# Nanobody mutations against a DUF1992 domain-containing protein

Target, a DUF1992 domain-containing protein from Anaerolineae: MSWWQRLAEERIRQAQAEGAFDDLPVGVPLPEDDFPPGLPDEWRLAWKVLRNNDLVPSWLAKRRALQADVAAWREALNRATGQDLPRLRREMEALNRRIRDYNLEAPHPVWQLLPLRWP

Starting nanobody binder (numbered sequentially, not by an antibody scheme): QVQLQESGGGLVAAGGSLRLSCAASGNTYNVYAYGWYRQAPGKERELVASIAYASVTKYADSVKGRFTISRDNAKNTVYLAMASLKPEDTAVYYCAAGDTIEPYKVFTKEEEYNYWGQGTQVTVSS

Predicted structure:
């Protein structure tokens, strides 16, 4: 069982004890594009409960932060002068360490990220 | 950084087939997602098909079952195989590429693509 499934099961048990399921909309379709690929379909209700309780999995938060930092790094590289290049290379290497560490936590290969390459 | 050149367009009778190619050159060390767009006269440019680095694909509803996007990463080339062509497929077809770090993500928005080819005309006669 993946760490994501264990987290979801723990939070579902806690939400059940707190009555969170008593208020869930019955028959309302979940947005399919929000459901992680590779997660079994029987977990759709559990996923909805996690979202409604503002429970973002730590791997997803790390992924979003990495994507934002990569975008900023690419923008900075596009504007860079020769004086910026040593700093931008060090930033790339730091981002690549974070990508590697994130990939150890990603719940499925579909969510993994590729390392940056120096142009 | 990367240059894209389409080829394989032309005139074909309805029901016929064409295969478009898009050769990428220049900085081909980066990882790209690719897409094919088309623009018919007087219409907005629209996505036809997209392909992720890991060859996951997405198609416009109007071309599903008739068109196939594929890629050859060793050759830095993207293909669009078009079968059962209809007159409404007549358009300029553009190859597009965007930098990615997400190997399975297909790009569906024009702004995700940073590099565009010159386009190749496809004309389907009735």
């Amino acid at each position: 069982m993946s760490w994501w499934q264990r987290l979801a099961e723990e939070r579902i048990r806690q939400a059940q004890a707190e009555g969170a399921f008593d208020d869930l909309p019955v028959g309302v379709p979940l947005p399919e594009d929000d459901f992680p690929p590779g997660l079994p379909d029987e977990w759709r209700l559990a996923w909805k409960v996690l979202r409604n309780n503002d429970l973002v999995p730590s791997w997803l938060a790390k992924r979003r932060a990495l994507q934002a930092d990569v975008a900023a790094w690419r923008e900075a590289l596009n504007r860079a002068t020769g004086q910026d290049l040593p700093r931008l290379r060090r930033e790339m290497e730091a981002l690549n360490r974070r990508i590697r560490d994130y990939n150890l936590e990603a719940p499925h290969p579909v969510w993994q990220l590729l390392p940056l390459r120096w142009p | 950084q990367v240059q894209l050149q389409e080829s394989g367009g032309g005139l074909v009778a309805a029901g016929g087939s064409l295969r478009l190619s898009c050769a990428a050159s220049g900085n081909t060390y980066n990882v790209y997602a690719y897409g094919w767009y088309r623009q018919a006269p007087g219409k907005e440019r629209e996505l036809v098909a997209s392909i992720a680095y890991a060859s996951v694909t997405k198609y416009a509803d109007s071309v599903k079952g008739r068109f196939t996007i594929s890629r050859d990463n060793a050759k830095n080339t993207v293909y669009l195989a078009m079968a059962s062509l209809k007159p409404e497929d007549t358009a300029v077809y553009y190859c597009a590429a965007g930098d990615t770090i997400e190997p399975y993500k297909v790009f569906t928005k024009e702004e995700e693509y940073n590099y565009w080819g010159q386009g190749t005309q496809v004309t389907v006669s009735s």

All structures and outcomes here come from computation, and none was measured in an experiment.

## CDR1 and CDR3 around the target's L114

Design 1 applies V31I/A52S/D99E to the starting binder, the first parent. Binder V31 rests on the target's L114, D99 lies against its R74, and A52 has no lasting contact. Are these mutations predicted to raise, lower or preserve binding?

Result: They lower predicted binding, and the variant cannot be placed reliably on the target. Each change is chemically modest, and which one matters is unclear.

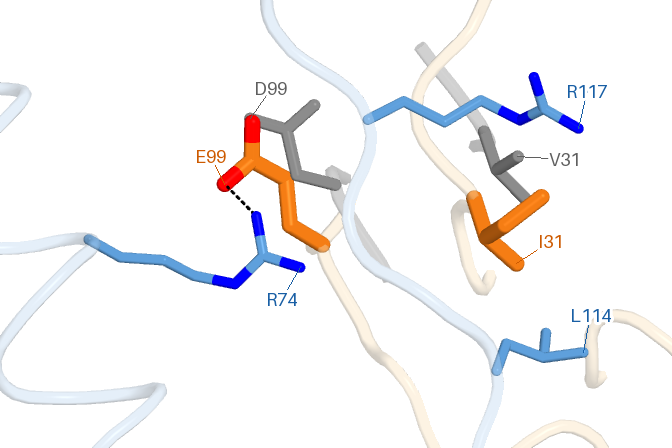
V31I and D99E near the target's R74, L114 and R117, with old side chains gray, new ones orange and target residues blue. The close-ups each come from a single predicted structure, whose polar contacts are dashed; only those that persist from model to model count as bonds in the text.

Design 2 makes Y104W in CDR3, where the tyrosine sits against the target's V110. Does it compromise predicted recognition of the target?

Result: Yes, modelled recognition is compromised, and no dependable binding mode emerges. Tryptophan is still aromatic, but its double ring may be too bulky here, or the tyrosine hydroxyl may be missed.

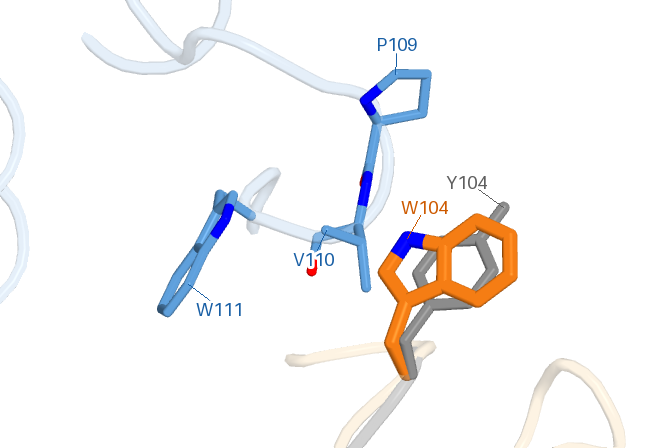
Y104W laid onto the parent's pose, beside the target's P109, V110 and W111.

Design 3 is N30R/A54N/V56L. Binder N30 grazes the target's R117, while A54 and V56 in CDR2 make no consistent contact. Going by the predictions, can I order it without worrying about losing binding?

Result: No, binding likely drops, and the complex is too uncertain to show contacts. A new positive charge beside the target's R117 could be unfavorable, though it is not tested alone here.

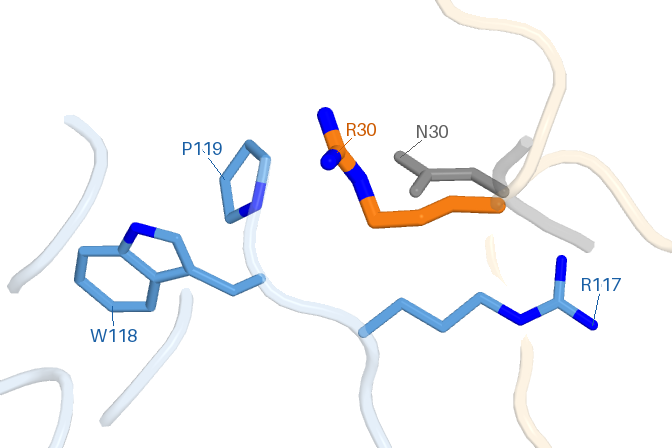
N30R superimposed on the parent's pose, near the target's R117, W118 and P119.

Design 4 is T100W/E102Y/Y104F, all in CDR3. Binder T100 brushes the target's R74, and Y104 leans on its V110. Binder E102 packs against the target's R63, forms a salt bridge with it and hydrogen bonds to Q67. If the parent acquired these mutations, which way would predicted binding move?

Result: Downward, most likely. The variant finds no convincing position. Losing the charge that pairs with R63 is a plausible cause, alongside the added bulk at binder position 100.

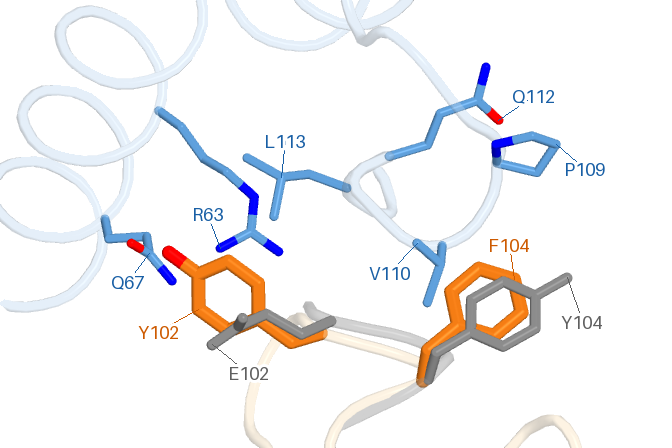
E102Y and Y104F laid onto the parent's pose, with the target's R63, Q67, V110 and L113.

Design 5 is Y29W/V31Q/I101A. Binder Y29 skims the target's R117, and V31 meets its L114. Binder I101 nestles among the target's V70, L113 and L114, with a backbone-to-backbone hydrogen bond to L114. Determine whether predicted binding rises.

Result: No, it is predicted to fall, with no trustworthy pose. Alanine and glutamine both give up hydrophobic surface on a leucine-rich patch, which may explain the loss.

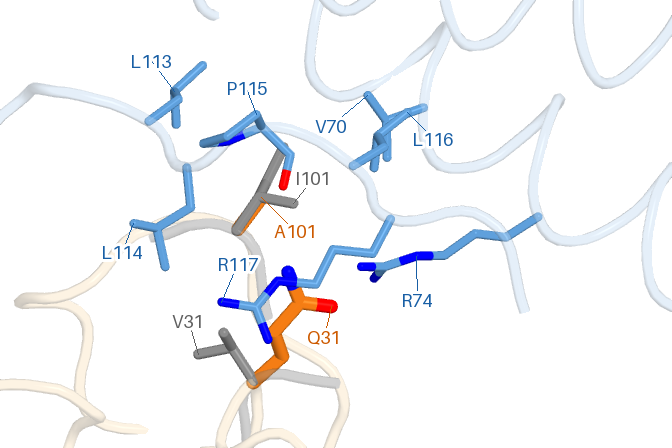
I101A and V31Q overlaid on the parent's pose, near the target's V70, L113, L114 and R117.

Design 6 is Y53V/I101V/P103L. Binder Y53 just reaches the target's L114, P103 rests on it, and I101 contacts the target's V70, L113 and L114. For predicted binding, is this an upgrade or a downgrade?

Result: A predicted downgrade, with the placement unresolved. All three new residues are hydrophobic, so shape may matter as much as greasiness around the target's L114.

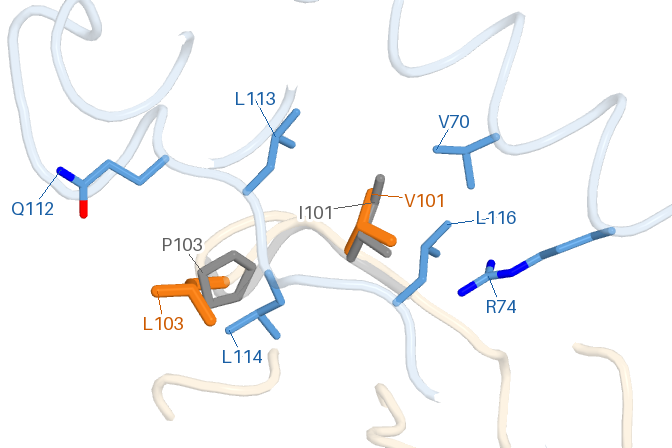
I101V and P103L laid onto the parent's pose, by the target's V70, L113 and L114.

## The edges of the interface

Design 7 makes V56L alone, at a CDR2 position with no regular target contact. Indicate whether it raises, lowers or preserves predicted binding.

Result: It roughly preserves predicted binding. The leucine makes no lasting contact either, which probably explains the lack of effect. The starting binder remains the parent.

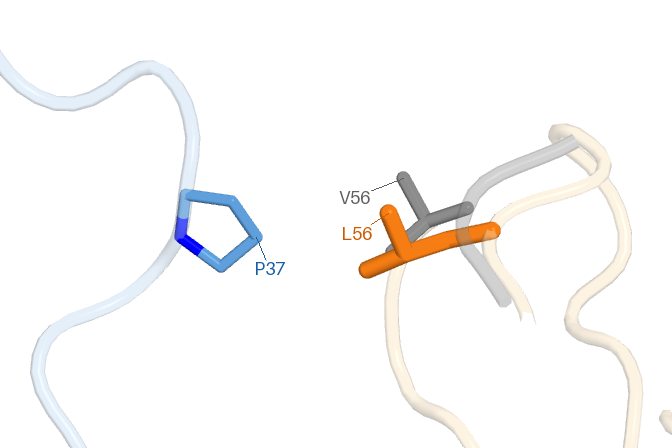
V56L, shown with the target's P37.

Design 8 is N30R/D99F/Y115D. Binder N30 lightly touches the target's R117, D99 lies against its R74, and Y115 makes no stable contact. Does this compromise modelled recognition?

Result: No, predicted recognition improves, and this design becomes the parent. The pose shifts, binder F99 covers the target's V70 as well as R74, and binder Y53 settles onto L114. Binder R30 presses against the target's R117 despite their like charges, while D115 stays out of contact.

Phenylalanine is the likeliest contributor, since its ring can lie along an arginine side chain while also covering a valine. The three mutations arrive together, however, so the credit is uncertain.

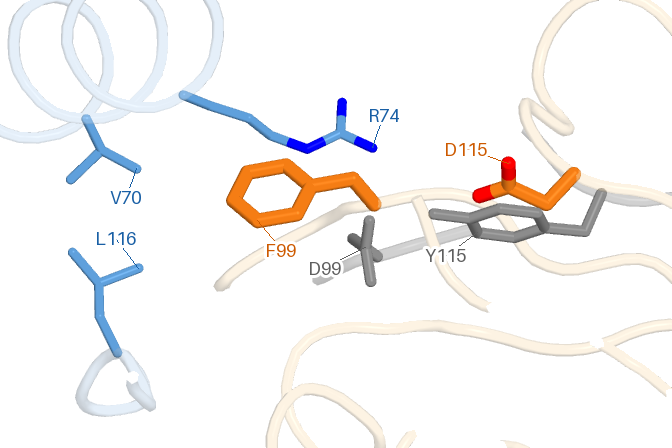
D99F and Y115D, shown with the target's V70, R74 and L116.

## The middle of CDR3 and its neighbors

Design 9 is Y53L/P103I/Y104F. In the parent, Y53 and P103 both rest on the target's L114, and Y104 on its V110. Can I order this variant and expect to keep binding?

Result: No, predicted binding drops sharply, and no credible complex forms. Replacing proline may loosen CDR3 while the two tyrosine swaps alter nearby packing, but these effects cannot be separated.

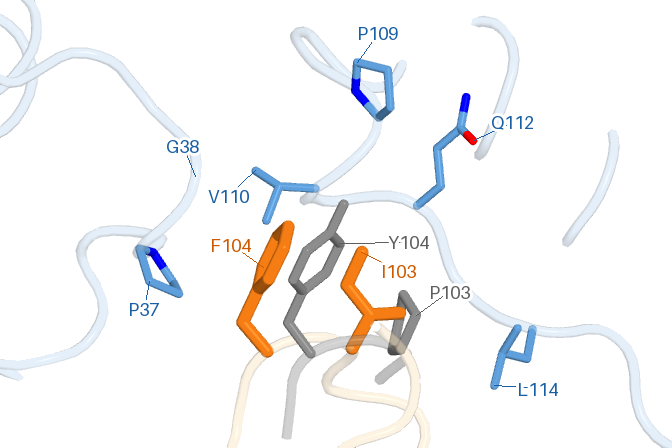
Y104F and P103I superimposed on the parent's pose, near the target's P37, V110 and L114.

Design 10 makes I101V alone. The isoleucine fits against the target's V70 and L113, and its backbone hydrogen bonds to that of L114. Were the parent to acquire this mutation, in which direction would modelled binding move?

Result: Most likely far downward, and the pose becomes unreliable. Valine is only one carbon smaller and keeps the same backbone groups. This suggests that a close side-chain fit holds the loop where its backbone can pair with the target.

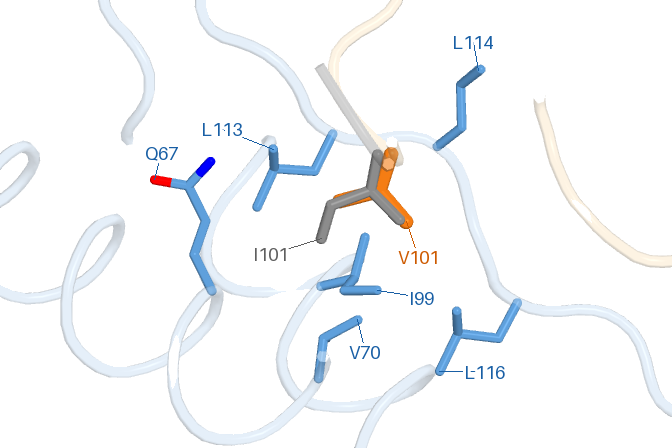
I101V among the target's Q67, V70, L113, L114 and L116.

Design 11 makes E102Y alone, replacing the glutamate that forms a salt bridge with the target's R63 and a hydrogen bond with its Q67. Determine whether computed binding rises.

Result: No, computed binding falls steeply, leaving no well-defined pose. Tyrosine can hydrogen bond, but it is bulkier and uncharged, so this site probably needs an acidic partner for R63.

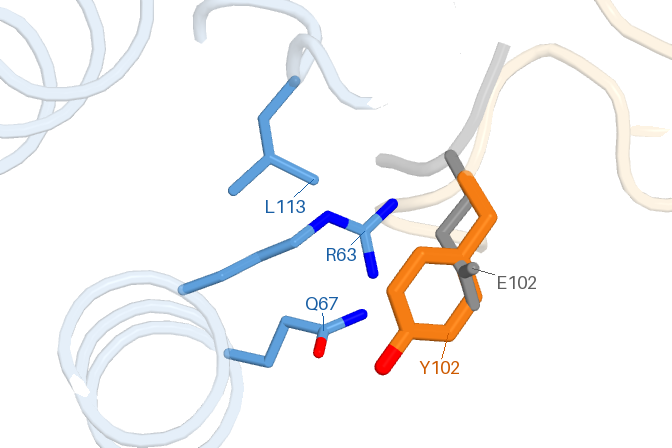
E102Y laid onto the parent's pose, next to the target's R63, Q67 and L113.

Design 12 is T28I/V31F/I101F. Binder T28 has no persistent contact, V31 now grazes the target's P115, and I101 sits against its V70 and L113. Is the variant a predicted upgrade or downgrade?

Result: A large predicted downgrade, without a believable docking position. Phenylalanine may overfill the space that valine seems to underfill, though the two CDR1 mutations could also contribute.

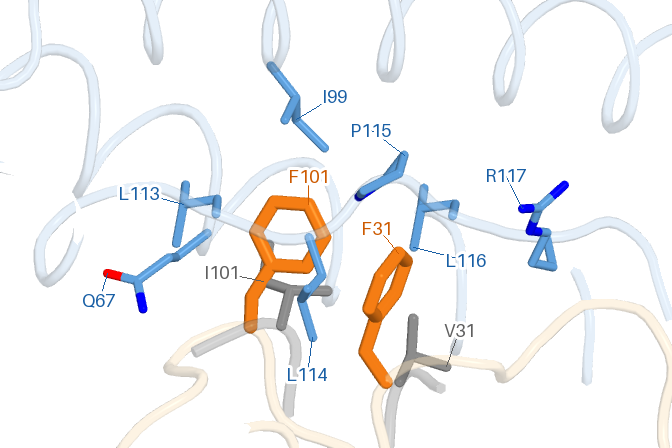
I101F and V31F overlaid on the parent's pose, by the target's L113, L114, P115 and R117.

## CDR1 and CDR2 along the target's loops

Design 13 makes R30N, restoring the starting residue. The parent's arginine lies against the target's R117, bringing two positive charges together. Does the mutation raise, lower or preserve predicted binding?

Result: It raises predicted binding, and this design becomes the parent. Binder N30 only brushes the target's R117. As the pose adjusts, binder Y29 comes to rest on R117 and F99 also reaches the target's L116.

Relief of charge repulsion is the likely reason. It also implies that the gain in design 8 comes from D99F, Y115D or both, and that N30R is a cost.

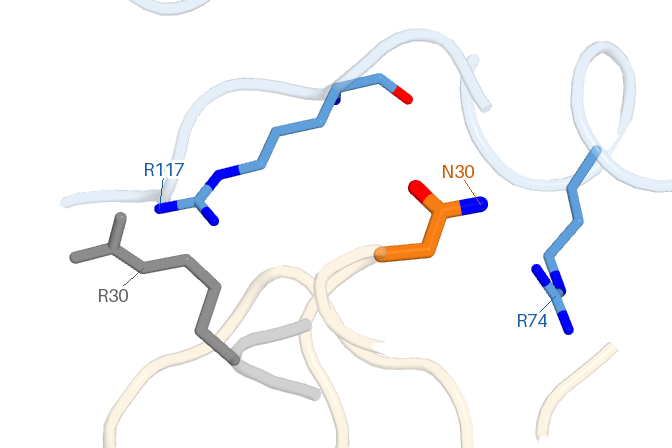
R30N with the old binder laid onto the new pose, near the target's R74 and R117.

Design 14 is Y29W/Y53L/P103T. Binder Y29 lies on the target's R117, while Y53 and P103 both contact its L114. Is recognition predicted to suffer?

Result: Yes, predicted recognition suffers. In a shifted pose, binder W29 spans the target's R117 and P119, and L53 keeps contact with L114, but T103 hardly reaches that leucine. Looser packing around L114 may outweigh the tryptophan's wider reach.

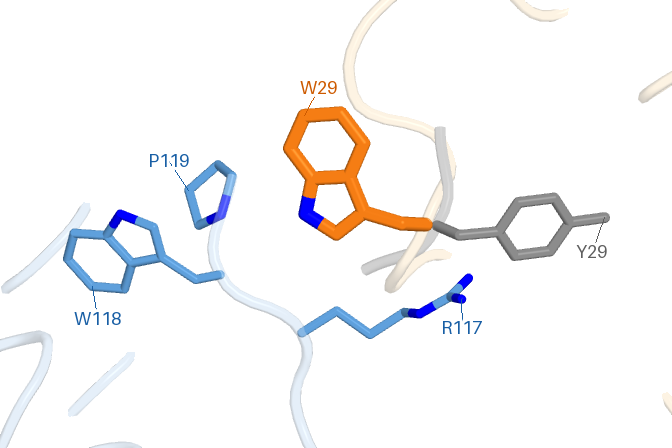
Y29W beside the target's R117, W118 and P119.

Design 15 is Y29F/Y32D/F99E. Binder Y29 rests on the target's R117, Y32 skims its R74, and F99 covers its V70, R74 and L116. Do the predictions let me order it without fear of losing binding?

Result: No, binding is expected to drop. Binder E99 forms a salt bridge with the target's R74 but lacks the ring's contacts with V70 and L116. The pose moves, taking binder F29 to the target's P119 and binder V31 off L114, while D32 only grazes R74 and L114. The new charge pair apparently does not repay the lost packing, although F99E is not tested alone.

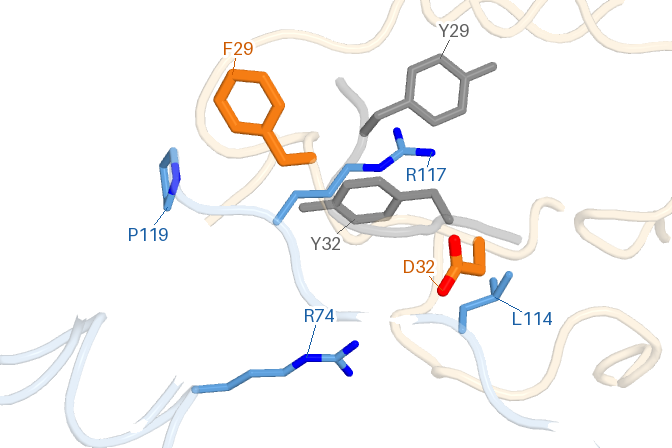
Y29F and Y32D, shown with the target's R74, L114, R117 and P119.

Design 16 is A54N/V56L/P103T. Binder A54 and V56 make no sustained contact, and P103 sits on the target's L114. Suppose the parent gains all three: which way would predicted binding go?

Result: Most likely far upward, and this design becomes the parent. Binder T103 keeps the L114 contact and adds a hydrogen bond to the backbone of the target's V110. Binder L56 reaches the target's P37, while N54 remains out of contact.

The pose also shifts. Binder N27 hydrogen bonds to the backbone of the target's W118, and binder T28 and Y104 meet the target's P119 and P36, respectively. Binder Y29 and V31 lose their packing against R117 and L114.

Threonine can donate hydrogen bonds that proline cannot, and leucine reaches farther than valine. Yet V56L is neutral in design 7, and each of these mutations has appeared in a losing combination, so the benefit probably depends on the surrounding residues.

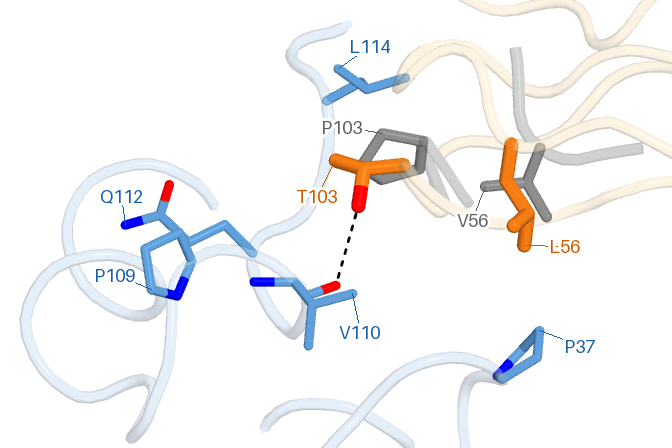
P103T and V56L near the target's P37, V110 and L114.

Design 17 makes Y53A, removing a CDR2 ring that lies against the target's L114. Determine whether modelled binding rises.

Result: No, modelled binding falls. Alanine makes only glancing contact with L114, which suggests that the ring provides useful cover for this leucine.

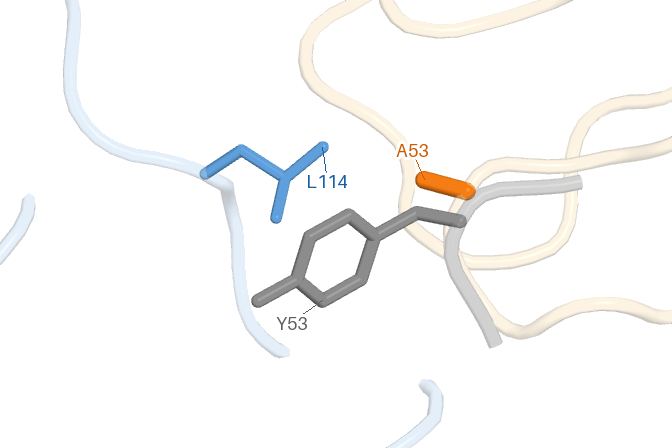
Y53A beside the target's L114.

## What the predictions favor for this target

The best is design 16, which carries A54N/V56L/D99F/P103T/Y115D relative to the start. Its predicted binding is far better than the starting binder's, although the modelled interface is only moderately certain.

Final binder: QVQLQESGGGLVAAGGSLRLSCAASGNTYNVYAYGWYRQAPGKERELVASIAYNSLTKYADSVKGRFTISRDNAKNTVYLAMASLKPEDTAVYYCAAGFTIETYKVFTKEEEYNDWGQGTQVTVSS

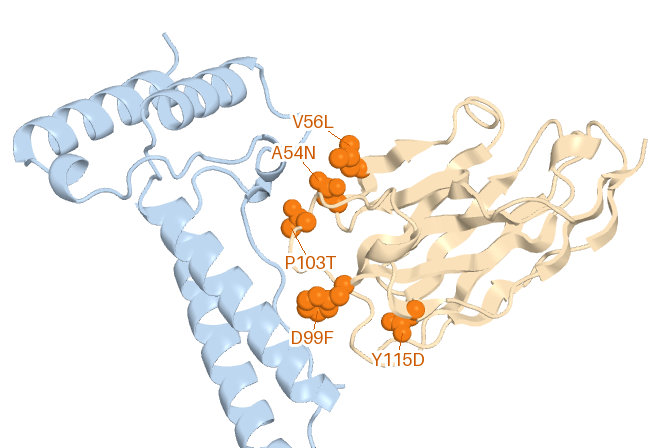
The final complex, with the target pale blue, the binder pale orange and side chains that differ from the start as orange spheres.

The predictions favor a closely fitted CDR3, and single mutations give the clearest support for three of its residues. Binder I101 fills the space by the target's V70 and L113 while pairing with the L114 backbone. Binder E102 supplies an acid for the target's R63 and Q67. Binder Y104 lies against the target's P36, P37 and V110, and hydrogen bonds to the D34 backbone. In CDR2, a single mutation likewise supports a large side chain, Y53, over the target's L114.

Evidence from combined mutations favors an aromatic at binder position 99 across the target's V70 and R74. It also favors a small hydrogen-bond donor at 103 together with a leucine at 56 that reaches the target's P37. Binder N27 and T28 hold the edge along the target's R117 to P119, though their individual contributions are untested.

The predictions argue against resizing binder I101, removing the charge of E102, enlarging Y104 to tryptophan, trimming Y53 to alanine, or placing a positive charge at binder position 30 beside the target's R117.